# Designing a nanobody against probable small nuclear ribonucleoprotein E

Target, probable small nuclear ribonucleoprotein E from Caenorhabditis: MSQRKIQKVMVQPVNLIFRYLQNRTRVQIWLYEDVTHRLEGYIIGFDEFMNVVFDEAEEVNMKTKGRNKIGRILLKGDNITLIHAAAQEA

Starting nanobody, numbered sequentially rather than by an antibody scheme: QLQLQESGPGLVKPSETLSLTCTVSGGSVLSSGYSWGWIRQPPGKGLEWIGHISYSGSTFYNPSLENRVTISVDTSKNQFSLKLSSVTAADTAVYYCARFESIGGLYGPIDYRGQGTLVTVSS

Backbone model:
Amino acid sequence: MSQRKIQKVMVQPVNLIFRYLQNRTRVQIWLYEDVTHRLEGYIIGFDEFMNVVFDEAEEVNMKTKGRNKIGRILLKGDNITLIHAAAQEA
Amino acid sequence: QLQLQESGPGLVKPSETLSLTCTVSGGSVLSSGYSWGWIRQPPGKGLEWIGHISYSGSTFYNPSLENRVTISVDTSKNQFSLKLSSVTAADTAVYYCARFESIGGLYGPIDYRGQGTLVTVSS
Repeated sequence: MSQRKIQKVMVQPVNLIFRYLQNRTRVQIWLYEDVTHRLEGYIIGFDEFMNVVFDEAEEVNMKTKGRNKIGRILLKGDNITLIHAAAQEA
Repeated sequence: QLQLQESGPGLVKPSETLSLTCTVSGGSVLSSGYSWGWIRQPPGKGLEWIGHISYSGSTFYNPSLENRVTISVDTSKNQFSLKLSSVTAADTAVYYCARFESIGGLYGPIDYRGQGTLVTVSS
């Protein structure tokens, strides 16, 4: 049986997202269907569906650690698995 | 200069409703592209987001508080308010009212905040 019932979004507590936004904490975002890349950047907006406006965003290749700048994007909440402070990712 | 000022009782009994008002001066609660809301800081802890109401009347509340929170606007007085029902000692905090920017139609950062008011929940 394939992983068809993968949890699409692991919703972070809204207080944590709020604090990241207010403190301008650089965060790393894990993507639902792409385990080889993550995004890093700043949350400058969010809504009740965990859609986020992500600024100074970089795509990070988790194998090579290469980084690709992508700027300001809207990231749909359905594509977000996890958000954490970038300093936590060792 | 936009100014926000909290008012309301500093002491609330357990099981009762905490009620605060924010008076806005130097701007309008109906200003397009803004939301008006409340945050709090319990003693020794970080900021907690409570919720906000947009200039168009849409509300967004912290899910952990959703069933106890009401935020409303009184346009005739240029005020907005917080009611938090069924309070316990855990609701003791400094409460701040704030204006939130809209970023791409989403809820952005606070650009103006009140000075804060301590509300203690105690017998």

All structures and binding effects described here come from computation, not from measurement.

## CDR2 and CDR3 around target F46

I would be grateful to learn whether the variant with F60->L in CDR2 and Y107->L in CDR3 is expected to keep, gain or lose binding.

Prediction: Likely to keep it. Binder L60 still touches target E48 but no longer reaches F46 or D47. Binder L107 retains the backbone hydrogen bond with target F46 and packs against that residue, giving up tyrosine's contact with D47 and hydrogen bond to E48. The starting design remains the parent sequence, on which the next variant is built.

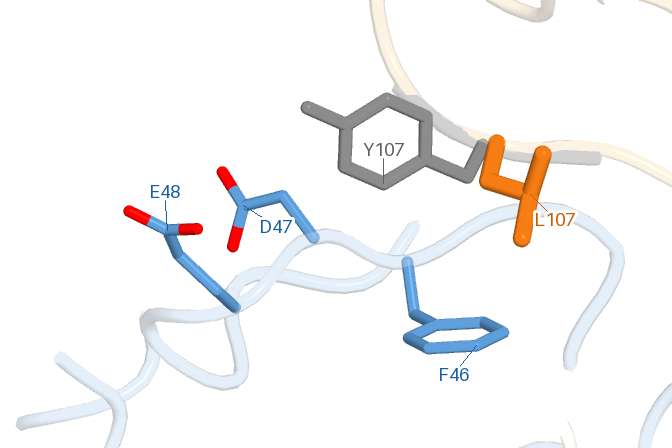
Y107->L beside target F46, D47 and E48, with the old side chain gray, the new one orange and target residues blue. The close-ups each come from a single predicted structure, whose polar contacts are dashed; the description keeps to bonds found in a majority of the models.

Is the variant with F60->M and L106->R predicted to strengthen or weaken binding?

Prediction: Predicted to weaken it greatly. No reliable bound structure emerges, and both swaps are dropped. Binder L106 lies against target residues including G45, F46, V52 and L74. A charged arginine plausibly suits this largely nonpolar patch poorly, though the methionine may contribute too.

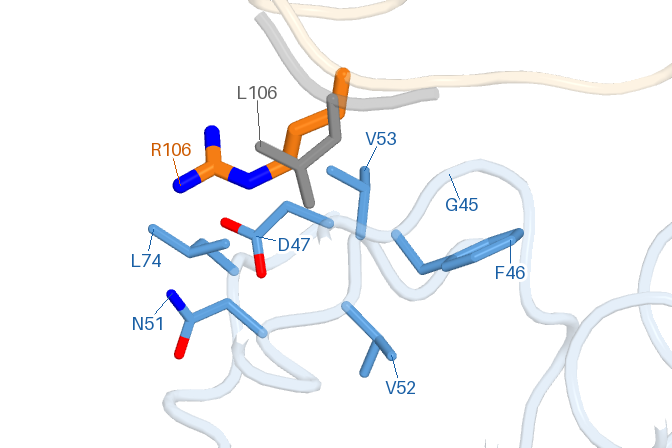
L106->R with target G45, F46, D47, N51, V52, V53 and L74.

After Y107->L alone, how well does this nanobody bind?

Prediction: Probably better than before. Leucine again trades contacts with target D47 and E48 for packing against F46, with the backbone hydrogen bond intact. Framework L47 and W49 gain contact with target F18 and F46, respectively, while binder F60 and L106 lose some packing. Nonpolar contact may be worth more here than tyrosine's hydroxyl, and F60->L apparently cancels the benefit in the earlier pair. This variant becomes the parent sequence.

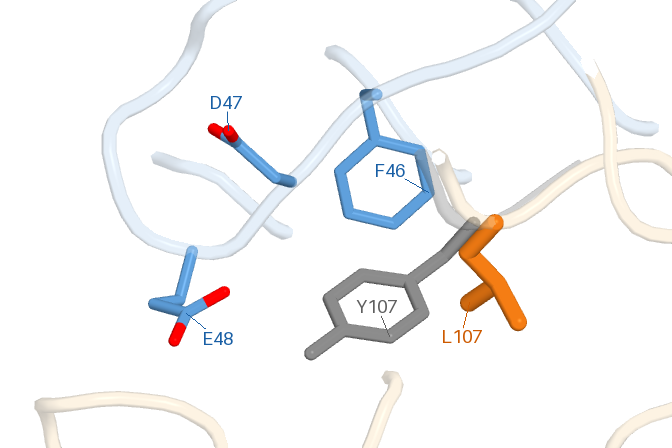
Y107->L beside target F46, D47 and E48.

Is the L107->I variant expected to keep, gain or lose binding?

Prediction: Likely to lose binding, so leucine stays. Isoleucine makes the same backbone hydrogen bond and also rests against target F46. The two side chains differ in shape, but the contacts do not explain the loss.

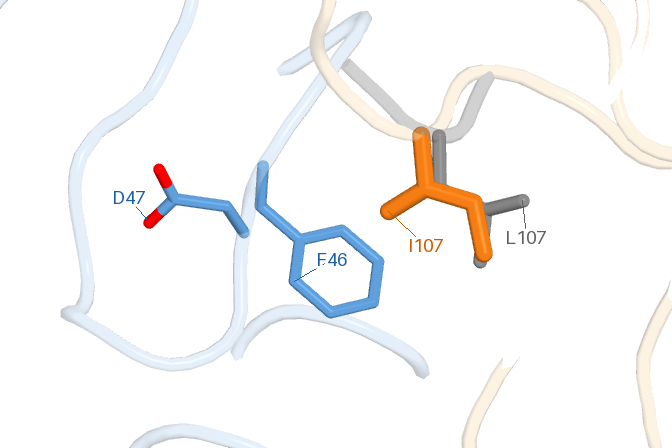
L107->I near target F46 and D47.

## CDR3 beside target L21 and Q22

Is the G108->S variant predicted to strengthen or weaken binding?

Prediction: Predicted to weaken it sharply. Binder G108 only grazes target L21, Q22, I44 and G45, yet with serine the nanobody cannot be placed reliably. Glycine has no side chain and allows unusual backbone angles, so the loop may need its small size or its flexibility. The parent sequence keeps G108.

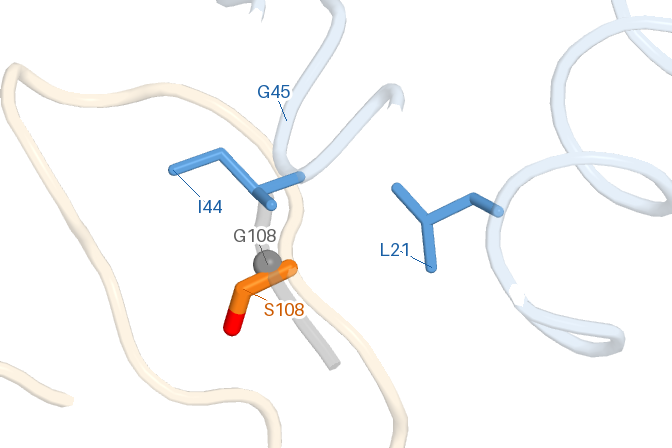
G108->S near target L21, I44 and G45.

After G108->I and P109->Y together, how well does the nanobody bind?

Prediction: Probably far less well than before. The model finds no convincing complex, and neither swap is kept. Bulky side chains replace both the glycine and the proline that rests on target L21. Crowding at binder position 108 would fit the serine result, but these two swaps cannot be judged separately.

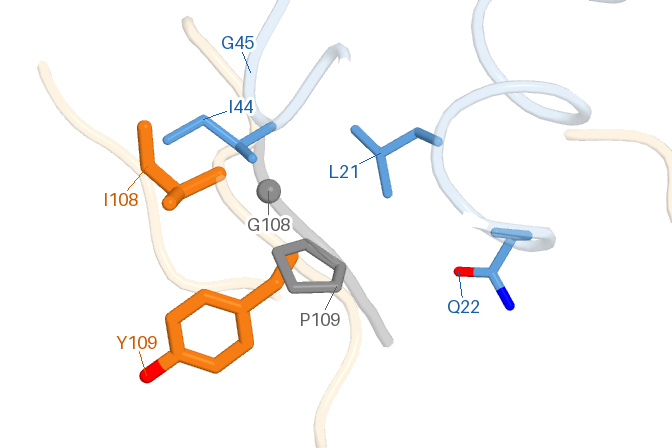
G108->I and P109->Y with target L21, Q22, I44 and G45.

## CDR2 opposite target E48

I would be grateful to learn whether the F60->S variant is expected to keep, gain or lose binding.

Prediction: Likely to gain binding. In the parent sequence, F60 packs only against target E48, and serine replaces that contact with a hydrogen bond. A small hydroxyl group is plausibly a better partner for a carboxylate than a nonpolar side chain is. S60 is carried forward.

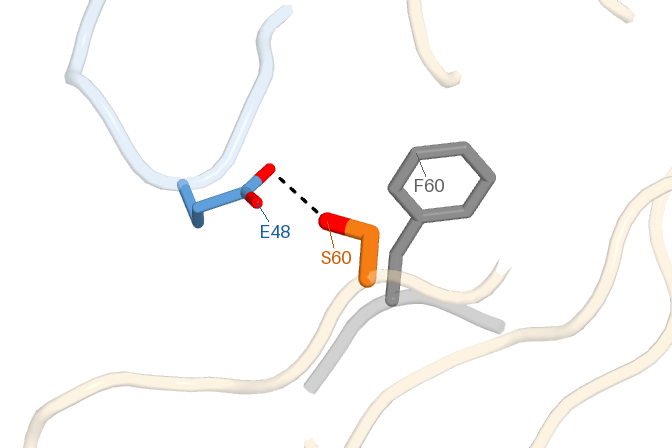
F60->S opposite target E48.

## CDR3 along the target's strands

Is the variant with S102->D and L106->F predicted to strengthen or weaken binding?

Prediction: Predicted to strengthen it, and both swaps enter the parent sequence. Binder F106 keeps leucine's contacts with target G45, F46, D47 and V53, leaves N51 and V52, and reaches L74. Binder position 102 has no lasting target contact before or after, while I110 gains a backbone hydrogen bond to target Q22. The aromatic ring may cover the strands better, but neither swap is tested alone.

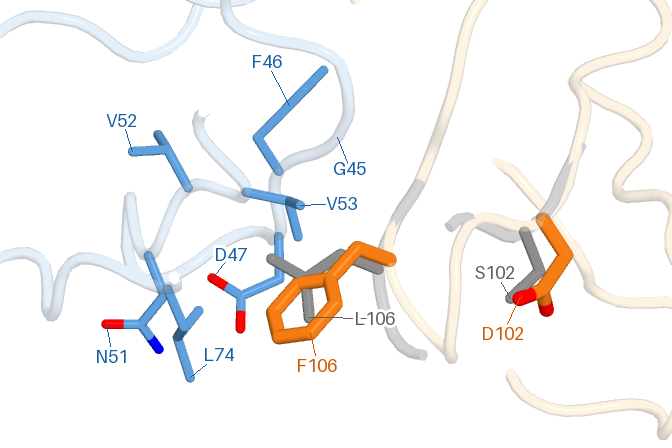
L106->F and S102->D, with target residues including G45, F46, D47, V53 and L74.

After F100->Y and F106->V, how well does the nanobody bind?

Prediction: Probably much less well than before. No dependable bound arrangement is found, so the parent sequence stands. Valine removes the ring lying across the target's strands, and tyrosine adds a hydroxyl where binder F100 brushes target F18. Either could be harmful.

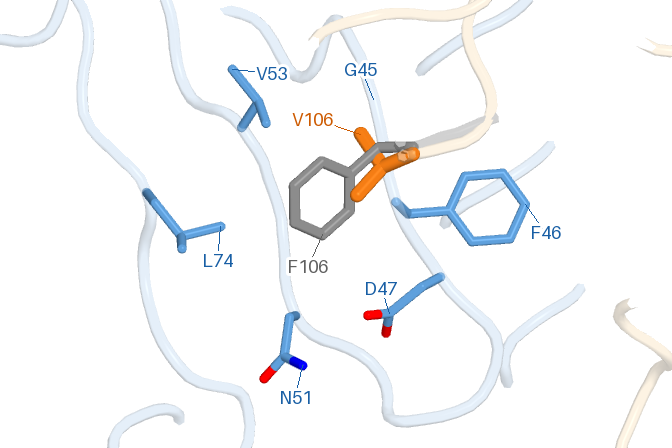
F106->V with target G45, F46, D47, N51, V53 and L74.

Is the variant with L107->V and P109->K expected to keep, gain or lose binding?

Prediction: Likely to keep it. Binder V107 preserves the packing and backbone hydrogen bond with target F46. Binder K109 only skims target L21 and Q22, loosening proline's hold on L21. In possible compensation, binder F106 reaches target N51 and G108 gains a backbone hydrogen bond to target Q22. Neither swap is adopted.

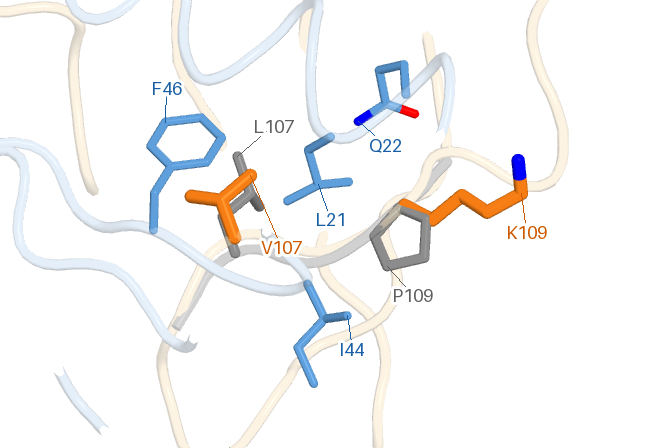
L107->V and P109->K near target L21, Q22, I44 and F46.

Is the F106->T variant predicted to strengthen or weaken binding?

Prediction: Predicted to weaken it. Threonine still meets target G45, F46 and V53 but loses D47 and L74. The shorter side chain seems to cover too little of this surface, and F106 stays.

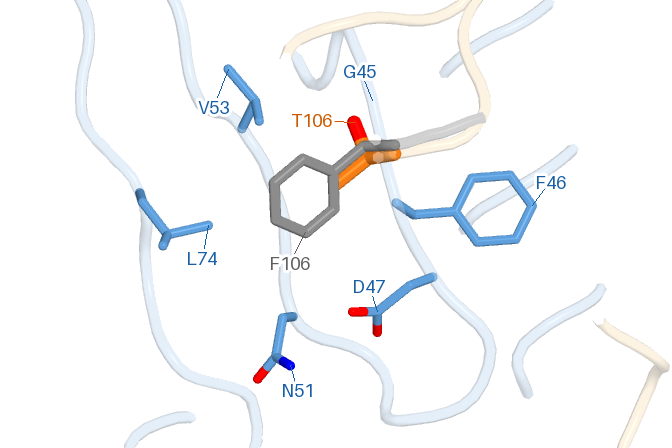
F106->T with target G45, F46, D47, N51, V53 and L74.

After S60->F and F106->I, how well does the nanobody bind?

Prediction: Probably far less well than before. Binder position 60 gives up its hydrogen bond to target E48 for packing, and I106 misses target D47 and L74. Binder W49 and I103 also lose contact with target E48 and I44, respectively, and I110 loses its backbone hydrogen bond to target Q22. Both swaps may contribute, since one reverses an earlier gain and the other removes the ring. Both are discarded.

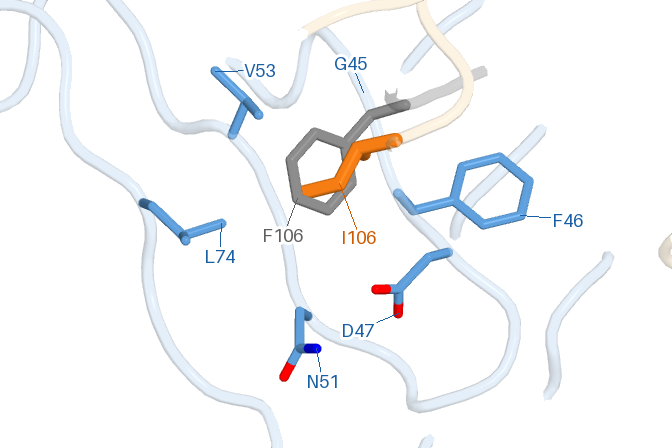
F106->I with target G45, F46, D47, N51, V53 and L74.

## CDR positions in and around the interface

I would be grateful to learn whether the S32->R variant is expected to keep, gain or lose binding.

Prediction: Likely to keep it. Neither serine nor arginine at this CDR1 position makes a persistent target contact, which may be why the added size and charge matter little. The parent sequence is unchanged.

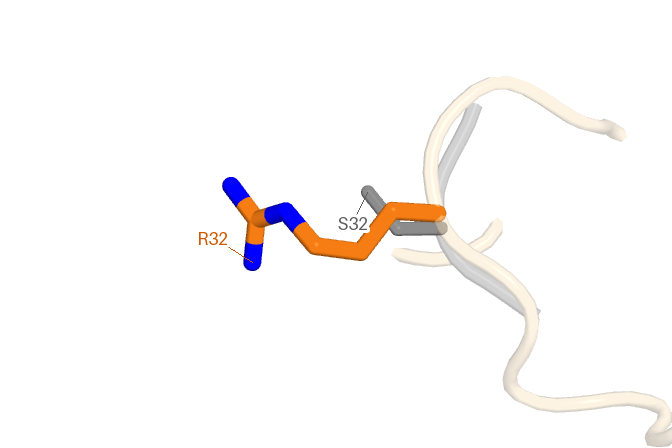
S32->R, with no target residue close enough to be drawn.

Is the G104->D variant predicted to strengthen or weaken binding?

Prediction: Neither; predicted binding stays about the same. This CDR3 position has no stable target contact in either form. Elsewhere, binder G108 gains a backbone hydrogen bond to target Q22, while binder E66 comes near the similarly charged target E48. These effects may offset each other, and the swap is not kept.

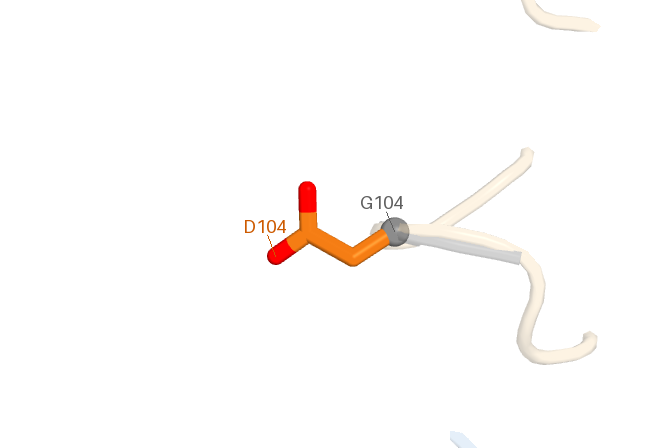
G104->D, with no target residue near enough to show.

After I103->V in CDR3, how well does the nanobody bind?

Prediction: Probably about as well as before. The shorter valine holds on to target I44 but no longer reaches V53, suggesting that the latter contact is dispensable at this position. The parent sequence retains I103.

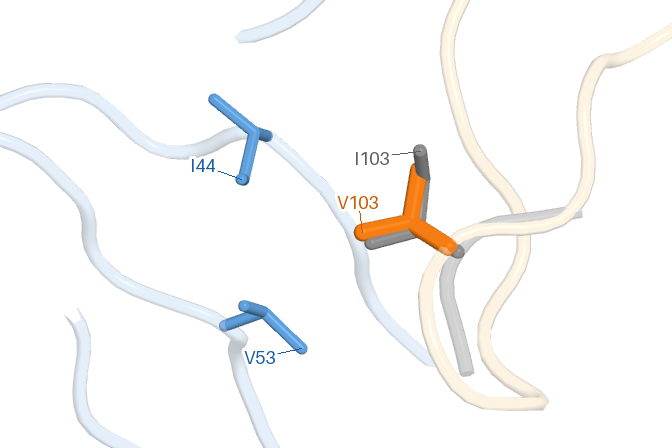
I103->V beside target I44 and V53.

Is the S35->L variant expected to keep, gain or lose binding?

Prediction: Likely to gain binding. Neither residue at this CDR1 position touches the target consistently, but the CDR3 contacts shift. Binder F100 and L107 now pack against target F18 as I110 leaves it, and binder G108 gains a backbone hydrogen bond to target Q22. Leucine may act indirectly, by supporting the loop. L35 joins the parent sequence.

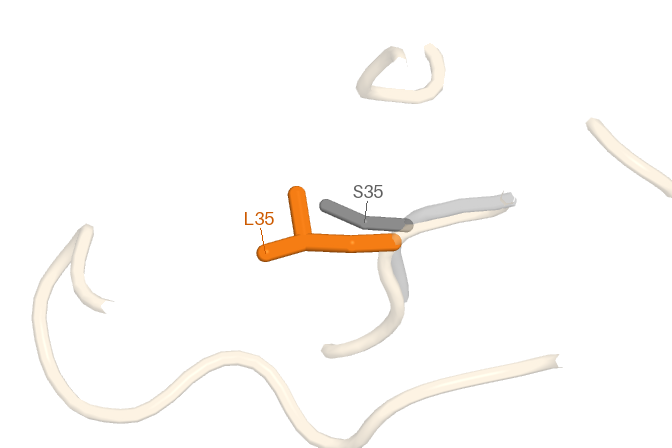
S35->L, with no target residue close enough to appear.

Is the Y61->L variant predicted to strengthen or weaken binding?

Prediction: Neither; predicted binding is essentially unchanged. Both side chains at this CDR2 position make only glancing contact with target E48, so the ring appears to add little to the interface. Y61 remains.

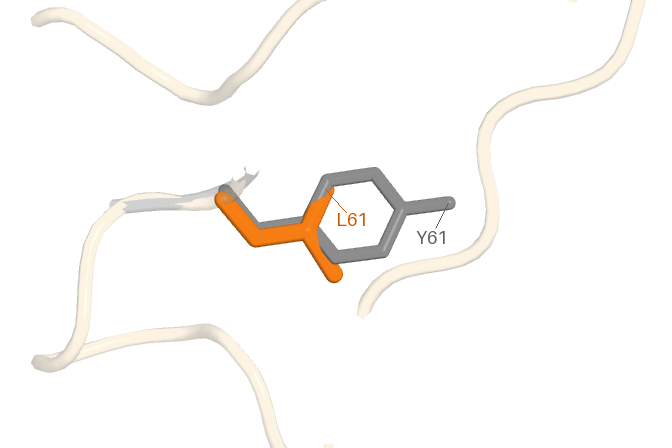
Y61->L, with no target residue near enough to be drawn.

After F106->V alone, how well does the nanobody bind?

Prediction: Probably much less well than before, and the swap is rejected. Valine touches target G45, F46 and D47 but loses the nonpolar V53 and L74, while binder G108 loses its backbone hydrogen bond to target Q22. Short reach is a likely cause, and this swap could account for the earlier loss alongside F100->Y. The contacts do not settle why threonine costs less, in a comparison made before S35->L.

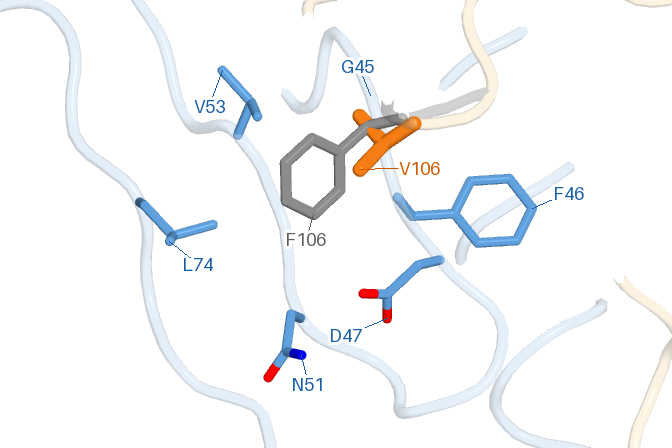
F106->V with target G45, F46, D47, N51, V53 and L74.

## The whole interface

The best design carries S35->L, F60->S, S102->D, L106->F and Y107->L. It is predicted to bind far better than the starting nanobody, and its interface is modelled with confidence.

Final sequence: QLQLQESGPGLVKPSETLSLTCTVSGGSVLSSGYLWGWIRQPPGKGLEWIGHISYSGSTSYNPSLENRVTISVDTSKNQFSLKLSSVTAADTAVYYCARFEDIGGFLGPIDYRGQGTLVTVSS

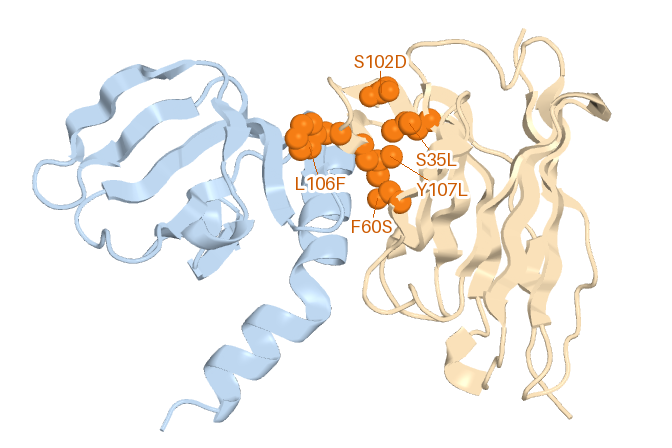
The final complex, with the target pale blue, the binder pale orange and side chains that differ from the start as orange spheres.

The predictions favor a binder that lays a largely nonpolar CDR3 across the target's strands and neighboring helix. Binder position 106 does best with a large hydrophobic side chain, with phenylalanine reaching target V53 and L74. Position 107 favors leucine, which packs against target F18 and F46 while its backbone bonds to F46. Glycine is preferred at 108, beside target Q22.

Outside CDR3, the predictions favor a small hydrogen-bonding serine at binder position 60, facing target E48, and leucine at 35, perhaps as loop support. Framework I39, L47 and W49 also cover target F18, although no variant tests them. The swaps tried at binder positions 32, 61, 103 and 104 make little difference. The changes to avoid are short branched residues at 106, and possibly arginine there, replacement of G108, and a return to a bulky nonpolar residue at 60.